# Reading the interface between a minibinder and a Chloroflexota protein

The target was a mycothiol-dependent maleylpyruvate isomerase metal-binding domain-containing protein from Chloroflexota, possibly represented here by a single domain.

Target sequence: MNMETVVEMIRMDRVEWDLLTGILDDHPHHNLHGSGSPWTSRDVYAHLARWISYSNNDMEACCAGREISPPIENIEEMNSGWHQEDSRMTLAEARQKAHDAFNRRILIIQSIRPDRWNKDLEKIARYDGVGHLSAHRSYINI

Starting binder sequence: MKSFFYFPIDDEEDLKDFKYFLKSRPPFPKKFIKKIKNITGDPDDDFKTILERIQKVFASFGGFELIFTVKDEE

This is the structural model for those sequences.
């Protein structure tokens, strides 16, 4: 990716982050999951913190020449495990963790030299950007 | 309340990674994932036609707009 594309990716990520977190903060107790078990803003924040941190770690590994995470065999099991592990987390804690993960994401992306970008690194960076964030915003039942 | 989904898809390898992404990060219902899987399994369609069908499924599912990065070769 060239510098203009990286700047535009960050811009779109921030816009979508602001839209999503605005809705989550305005409607903390609504059912925000349209396909199954009801989620609150706490659940969405905790879930995002987990996935954004996951891709952050893979971006850092890729840049360092280390192996990235292997393909996940059972995604539903991973999501359910995290959901259970995070069940005692408060909304405030989940929100803070999600913002910390997002801010770290931006710092990592900004630290990548333009000549180090390749398609694999671009895919990892985009996994938990606009596409993931907008998917959650589209399922908010308001 | 317009939503969009952004992923760089230039070739079949990118499409394979996109399918993996949909399975790994979803709030997406199983019915939605099944529809995408059926579309991407058709060997007779060209790449552009496959992307257009995926976009139609996104639009029908809840007003998603799928934004593909259409890259000119540089």
């Amino acid at each position: 990716m060239n510098m203009e594309t990286v700047v535009e990716m960050i811009r779109m990520d921030r816009v979508e982050w602001d839209l999503l977190t605005g809705i989550l903060d305005d409607h903390p107790h609504h059912n925000l999951h349209g396909s199954g078990s009801p989620w609150t803003s706490r659940d969405v924040y905790a879930h995002l913190a987990r996935w954004i941190s996951y891709s952050n770690n893979d971006m850092e590994a890729c840049c360092a020449g280390r192996e990235i995470s292997p393909p996940i065999e059972n995604i539903e099991e991973m999501n359910s495990g995290w959901h259970q592990e995070d069940s005692r987390m408060t909304l405030a804690e989940a929100r803070q963790k999600a913002h910390d993960a997002f801010n770290r994401r931006i710092l990592i992306i900004q630290s990548i030299r333009p000549d180090r970008w390749n398609k694999d690194l671009e895919k990892i960076a985009r996994y938990d950007g606009v596409g993931h964030l907008s998917a959650h915003r589209s399922y908010i039942n308001i | 309340m317009k939503s969009f989904f952004y992923f760089p898809i230039d070739d079949e390898e990118d499409l394979k990674d996109f399918k993996y992404f949909l399975k790994s990060r979803p709030p997406f219902p199983k019915k939605f994932i099944k529809k995408i899987k059926n579309i991407t399994g058709d060997p007779d369609d060209d790449f552009k036609t496959i992307l257009e069908r995926i976009q139609k499924v996104f639009a029908s599912f809840g007003g998603f707009e799928l934004i593909f990065t259409v890259k000119d070769e540089e």

The starting design was a 74-residue minibinder with no reliably predicted position on the target. All structures and binding outcomes here were computed from modelled interfaces, and none was measured. Each mutant was made from the best design so far, called the incumbent, and compared with it. Edits always refer to the binder.

## 1. R25V

The R25V mutant was predicted to bind more weakly than the starting design. It replaced a long, positive arginine in the binder's first helix with a short, branched hydrophobic residue. Neither design could be placed with confidence, so no contact explained the loss.

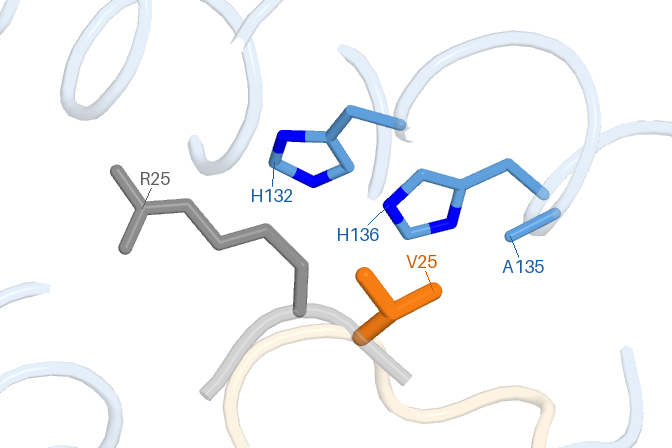
R25V with the old binder laid onto the new pose, showing the old side chain in gray, the new in orange, and target His132, Ala135 and His136 in blue. In every panel, a dashed line is a polar contact in that particular model; the text counts only contacts that most of the models share.

## 2. R25G

On this prediction, R25G would make binding weaker. Glycine removed the side chain altogether, and it generally makes a helix less stable. The placement was again uncertain, leaving the cause open, and the starting design remained the incumbent.

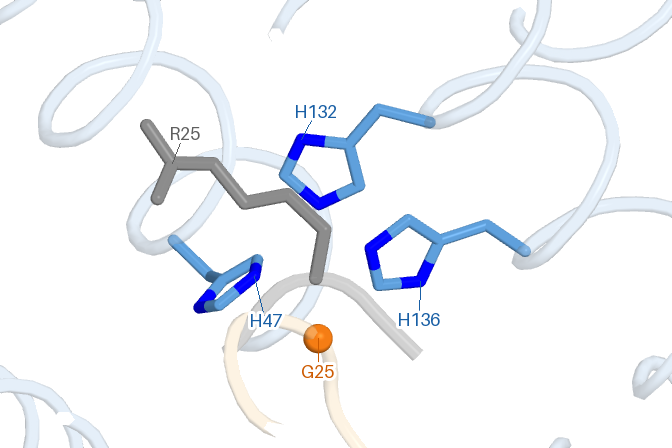
R25G near target His47, His132 and His136, with the old binder laid onto the new pose.

## 3. R25Q

The computed verdict on R25Q was that binding worsened. Glutamine kept some length and hydrogen-bonding ability but lacked the charge. No dependable pose emerged, although the losses with valine, glycine and glutamine together suggested a need for arginine itself. Binder Arg25 stayed.

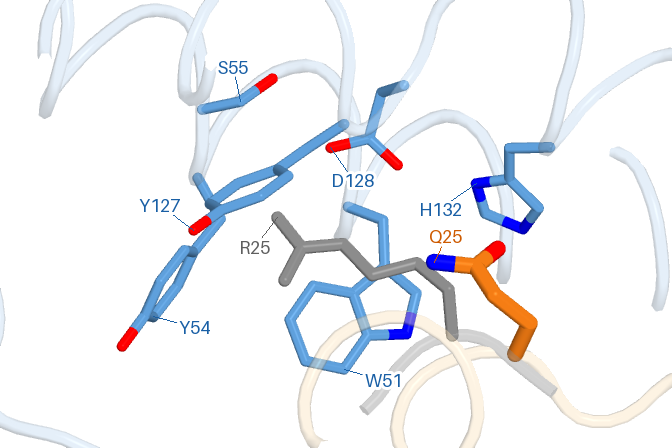
R25Q with target Trp51, Tyr54, Ser55, Tyr127, Asp128 and His132.

## 4. F4K

Computed against the incumbent, F4K was strongly positive for binding. With lysine replacing phenylalanine in its first strand, the binder took up a well-defined pose. Yet Lys4 only grazed target Met12 and Val130, so its own contacts did not explain so large a gain.

One possible reading was that lysine, comfortable in water, suited the rim of the interface, whereas an exposed aromatic ring encouraged competing arrangements. F4K was carried forward, and this mutant became the incumbent.

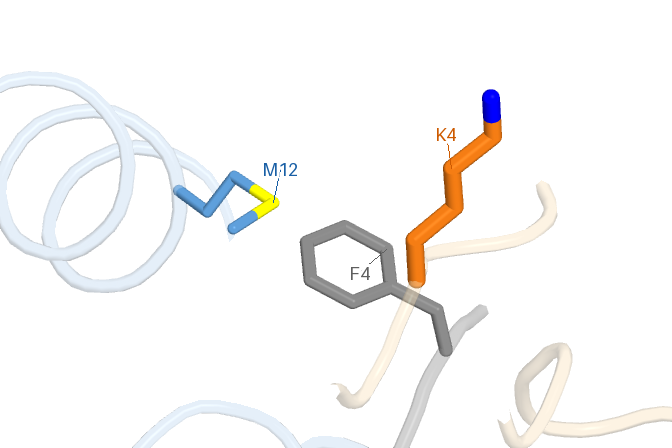
F4K beside target Met12, with the old binder laid onto the new pose.

## 5. P29I

With P29I, the binder was expected to hold the target more loosely. Proline and isoleucine at this loop position both rested against target Tyr139. Nearby, however, binder Pro27 left target His33, Ala135 and His136 for His47, while binder Phe28 picked up target His136. Proline's restricted backbone may have held the loop in a shape that isoleucine could not maintain. The edit was dropped.

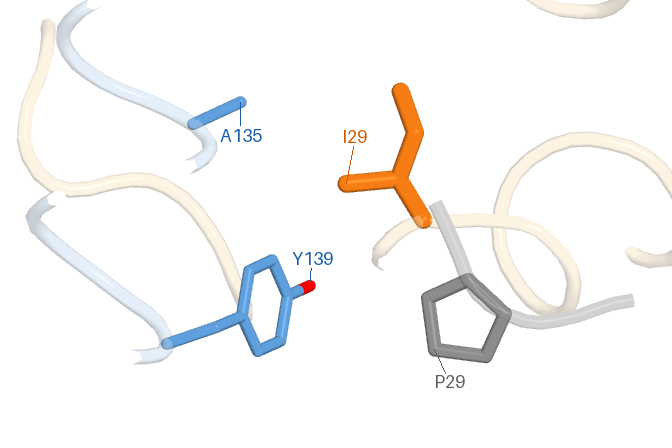
P29I near target Ala135 and Tyr139, with the old binder laid onto the new pose.

## 6. G62L

In sum, G62L was a predicted setback. This loop position only brushed target Ser138 with either residue, so the added bulk found little to pack against. Elsewhere, binder Phe21 lost its packing with target Gly131 and His132, and binder Phe5 moved from target Arg126 to Tyr127. New contacts, including a hydrogen bond from binder Ser3 to target Arg137, did not compensate. The loop perhaps needed glycine's backbone freedom, and Gly62 was retained.

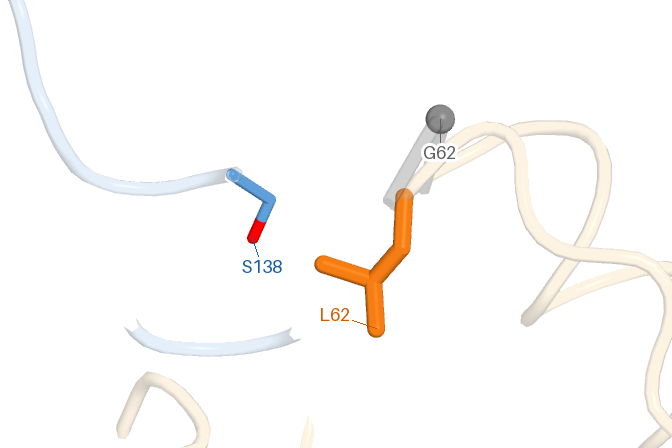
G62L beside target Ser138, with the old binder laid onto the new pose.

## 7. D14Q

The D14Q mutant was predicted to bind far more weakly than the incumbent. Asp14, in the binder's first helix, had lain against target Lys119 and Lys123 and formed salt bridges with both. With neutral glutamine, the binder no longer had a reliable placement. This suggested that the lysine patch called for a negative charge and that polarity alone was insufficient. Asp14 stayed.

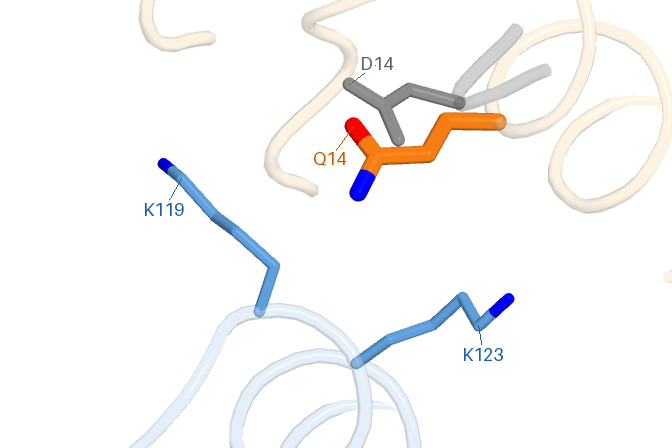
D14Q with target Lys119 and Lys123.

## 8. P26L

On this prediction, P26L would leave binding about the same. Binder Pro26 had packed against target Ala135 from a loop, and leucine reached target His132 as well. Other contacts were traded: binder Arg25 gained a backbone hydrogen bond to target His136, while binder Phe61 lost touch with target Tyr139. Extra local contact thus brought no clear benefit, and the incumbent stood.

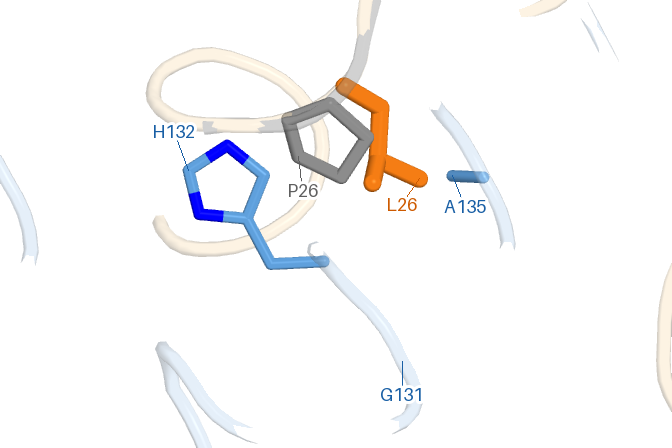
P26L with target Gly131, His132 and Ala135.

## 9. F28L

The modelled verdict on F28L was that binding worsened. The binder's loop phenylalanine had leaned on target Ala135, whereas leucine made a backbone hydrogen bond to target Tyr139. Meanwhile, target His132 lost both its packing with binder Phe21 and its backbone hydrogen bond with binder Arg25. The broad aromatic ring probably helped seat the loop and the preceding helix, and it was kept.

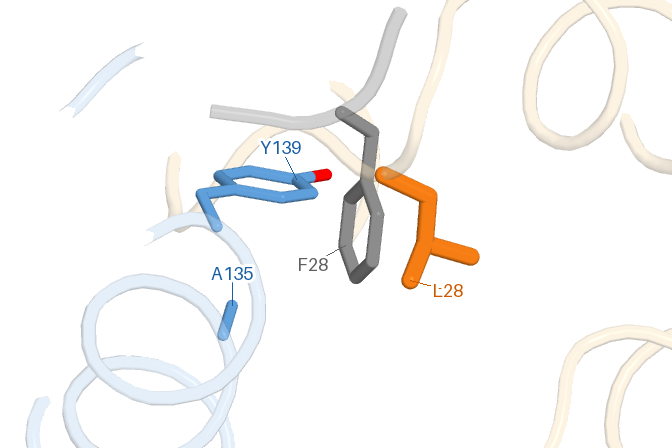
F28L with target Ala135 and Tyr139.

## 10. F61E

Computed against the incumbent, F61E came out positive for binding. Phe61, in the binder's third helix, had packed against target Ser138 and Tyr139, while glutamate scarcely reached Tyr139. Elsewhere, binder Ser3 gained a hydrogen bond to target Arg137, and a close approach between the like charges of binder Asp17 and target Asp120 disappeared.

Those changes may have outweighed the lost packing. However, each had appeared separately in earlier mutants that did not improve, so neither was a sufficient explanation. F61E was carried forward, making F4K+F61E the incumbent.

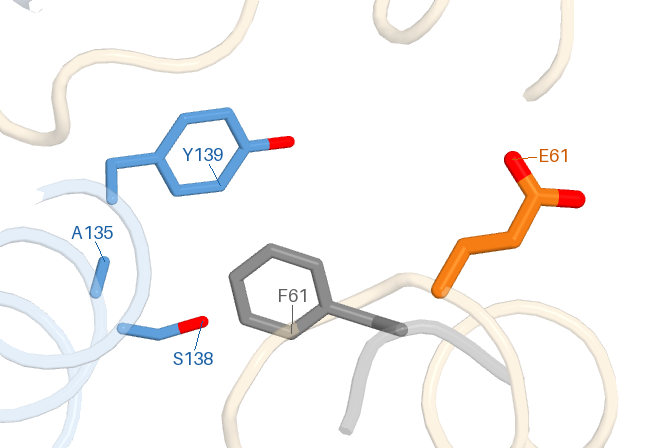
F61E with target Ala135, Ser138 and Tyr139.

## 11. K4F

With K4F, the binder was expected to hold the target far more loosely. The restored phenylalanine packed against target Met12, which lysine had only skimmed, but neighboring contacts suffered. Binder Ser3 lost its hydrogen bond to target Glu16, and target Arg126 lost its packing with binder Phe5 and its backbone hydrogen bond with binder Tyr6.

Gains elsewhere, including a salt bridge from binder Asp11 to target Lys119, did not make up the difference. Phenylalanine apparently disturbed the way the strand lay on the target, so Lys4 stayed.

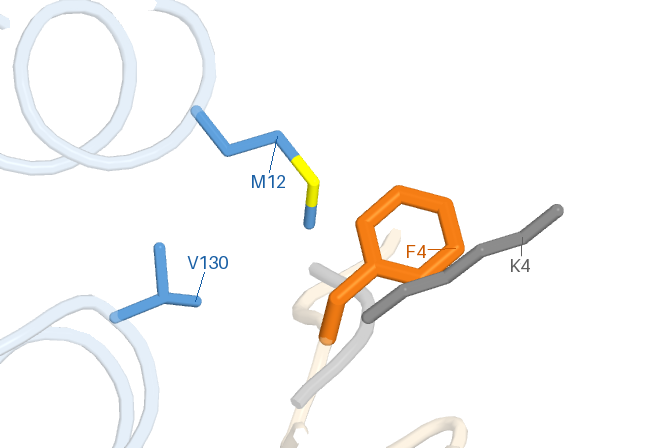
K4F with target Met12 and Val130.

## 12. Y6E

Y6E amounted to a predicted setback. Tyr6, in the binder's first strand, had covered target Met12 and made a backbone hydrogen bond to target Arg126. Glutamate exchanged these for a salt bridge with that arginine. Charged groups must shed water to pair, and this pair seemed worth less than the packing and backbone bond it replaced. The edit was discarded.

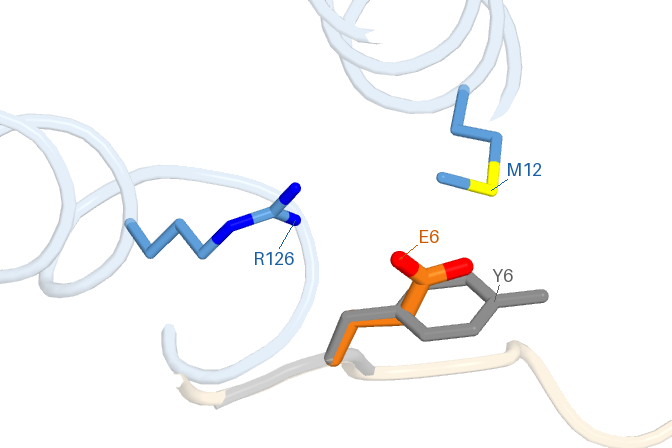
Y6E with target Met12 and Arg126.

## 13. R25T

The R25T mutant was predicted to bind far more weakly than the incumbent. Binder Arg25 had packed among target Trp51, Tyr127, Asp128 and His132, with a salt bridge to Asp128 and backbone hydrogen bonds to His47 and His132. Threonine kept only the packing against His132.

Arginine can lie along aromatic rings while delivering a positive charge to a distant carboxylate. Threonine offered neither the reach nor the charge, which probably accounted for the large loss. The incumbent was unchanged.

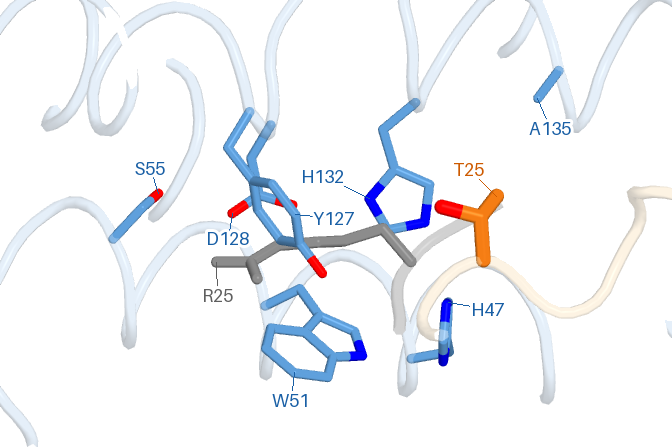
R25T with target residues including His47, Trp51, Tyr127, Asp128 and His132.

## 14. Y20S

On this prediction, Y20S would make little difference to binding. Tyr20, in the binder's first helix, had rested on target Ile75, which the small serine hardly reached. Minor shifts followed elsewhere, including loss of the hydrogen bond from binder Ser3 to target Arg137. The ring's contact appeared dispensable, but the edit offered no gain and was not adopted.

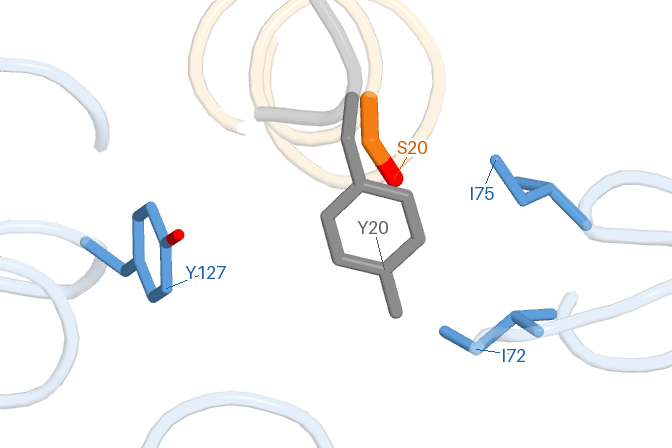
Y20S with target Ile72, Ile75 and Tyr127.

## 15. P8N

The computed verdict on P8N was that binding worsened sharply. Pro8, in the binder's first strand, had nestled against target Lys119, Glu122 and Lys123, and with asparagine no trustworthy pose remained. Charged side chains have nonpolar stems, which a compact proline ring can pack against. Asparagine probably sacrificed both that fit and the backbone's rigidity. Pro8 was retained.

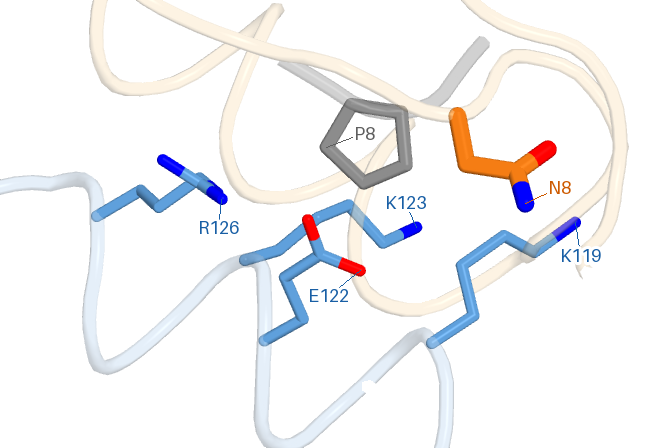
P8N near target Lys119, Glu122, Lys123 and Arg126, with the mutant laid onto the earlier design's pose.

## 16. F7L

Computed against the incumbent, F7L was negative for binding. Phe7, on the same binder strand, had spanned target Lys123 and Tyr127, while leucine touched only Tyr127. Binder Arg25 also lost its packing against that tyrosine. Although new contacts formed elsewhere, the smaller side chain seemed unable to fill the space as the ring had. The edit was dropped.

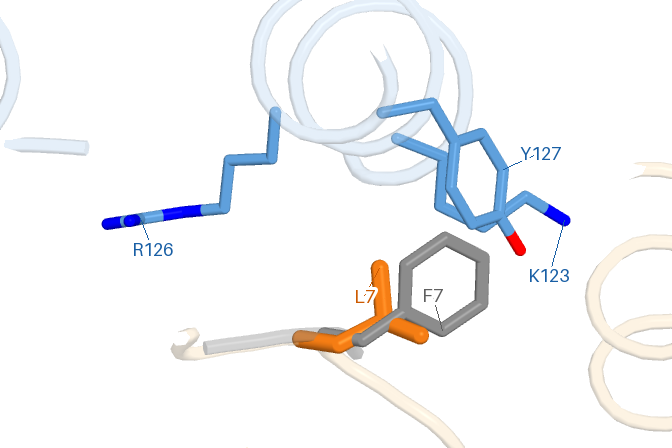
F7L with target Lys123, Arg126 and Tyr127.

## 17. Y20L

With Y20L, the binder was expected to hold the target about as well as the incumbent did. Leucine preserved the tyrosine's packing against target Ile75, yet fared much like serine, which had nearly lost it. Binder position 20 therefore appeared tolerant of both size and polarity. The incumbent kept Tyr20.

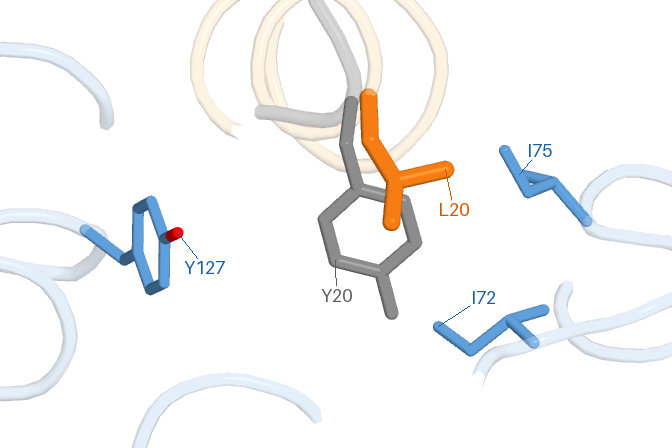
Y20L with target Ile72, Ile75 and Tyr127.

## 18. R25G

Made this time on F4K+F61E, R25G was a large predicted setback. Glycine removed the side chain that had paired with target Asp128 and lain against target Trp51, Tyr127 and His132, and the binder could no longer be placed confidently. Like every other substitution at this position, it supported the inference that arginine served as an anchor. The edit was rejected.

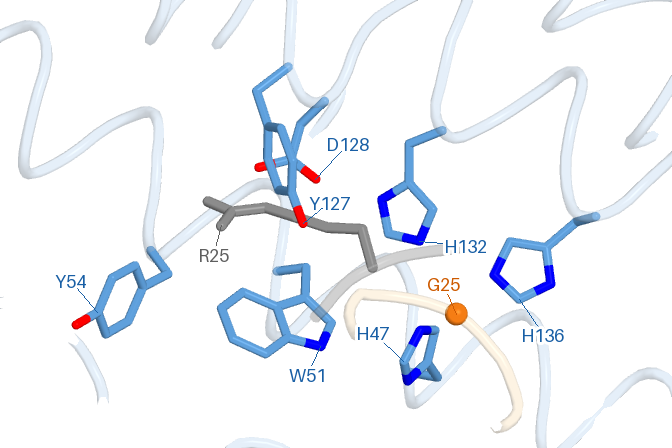
R25G with target residues including Trp51, Tyr127, Asp128 and His132.

## The final design and what the target favored

The best design overall was F4K+F61E, which had a confidently modelled interface and was predicted to bind far better than the start.

Final binder sequence: MKSKFYFPIDDEEDLKDFKYFLKSRPPFPKKFIKKIKNITGDPDDDFKTILERIQKVFASEGGFELIFTVKDEE

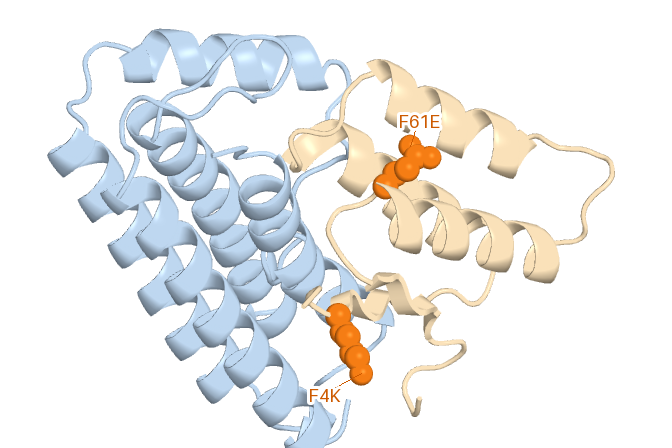
The whole final complex, with the target in pale blue, the binder in pale orange and the side chains changed by F4K+F61E as orange spheres.

The predictions favored an arginine at binder position 25, reaching target Asp128 among Trp51, Tyr127 and His132. They also favored an acidic residue at binder position 14, facing target Lys119 and Lys123, with binder Pro8 packed against the same lysines. Replacing any of these three brought a large predicted loss. Binder Asp10 and Asp17 added salt bridges to that patch, although neither was tested by an edit.

Around these anchors, the predictions preferred aromatic rings: binder Tyr6 on target Met12, binder Phe7 across target Lys123 and Tyr127, and binder Phe28 against target Ala135 and Tyr139. Binder Pro29 and Gly62 were also preferred, probably for loop shape, while positions 20 and 26 tolerated the substitutions tried.

At binder positions 4 and 61, lysine and glutamate, respectively, were favored over phenylalanine despite making little contact. The choices to avoid, on these predictions, were aromatic bulk at those two marginal positions, neutral residues in place of the charged anchors, and trading the strand's packing and backbone hydrogen bond for a salt bridge.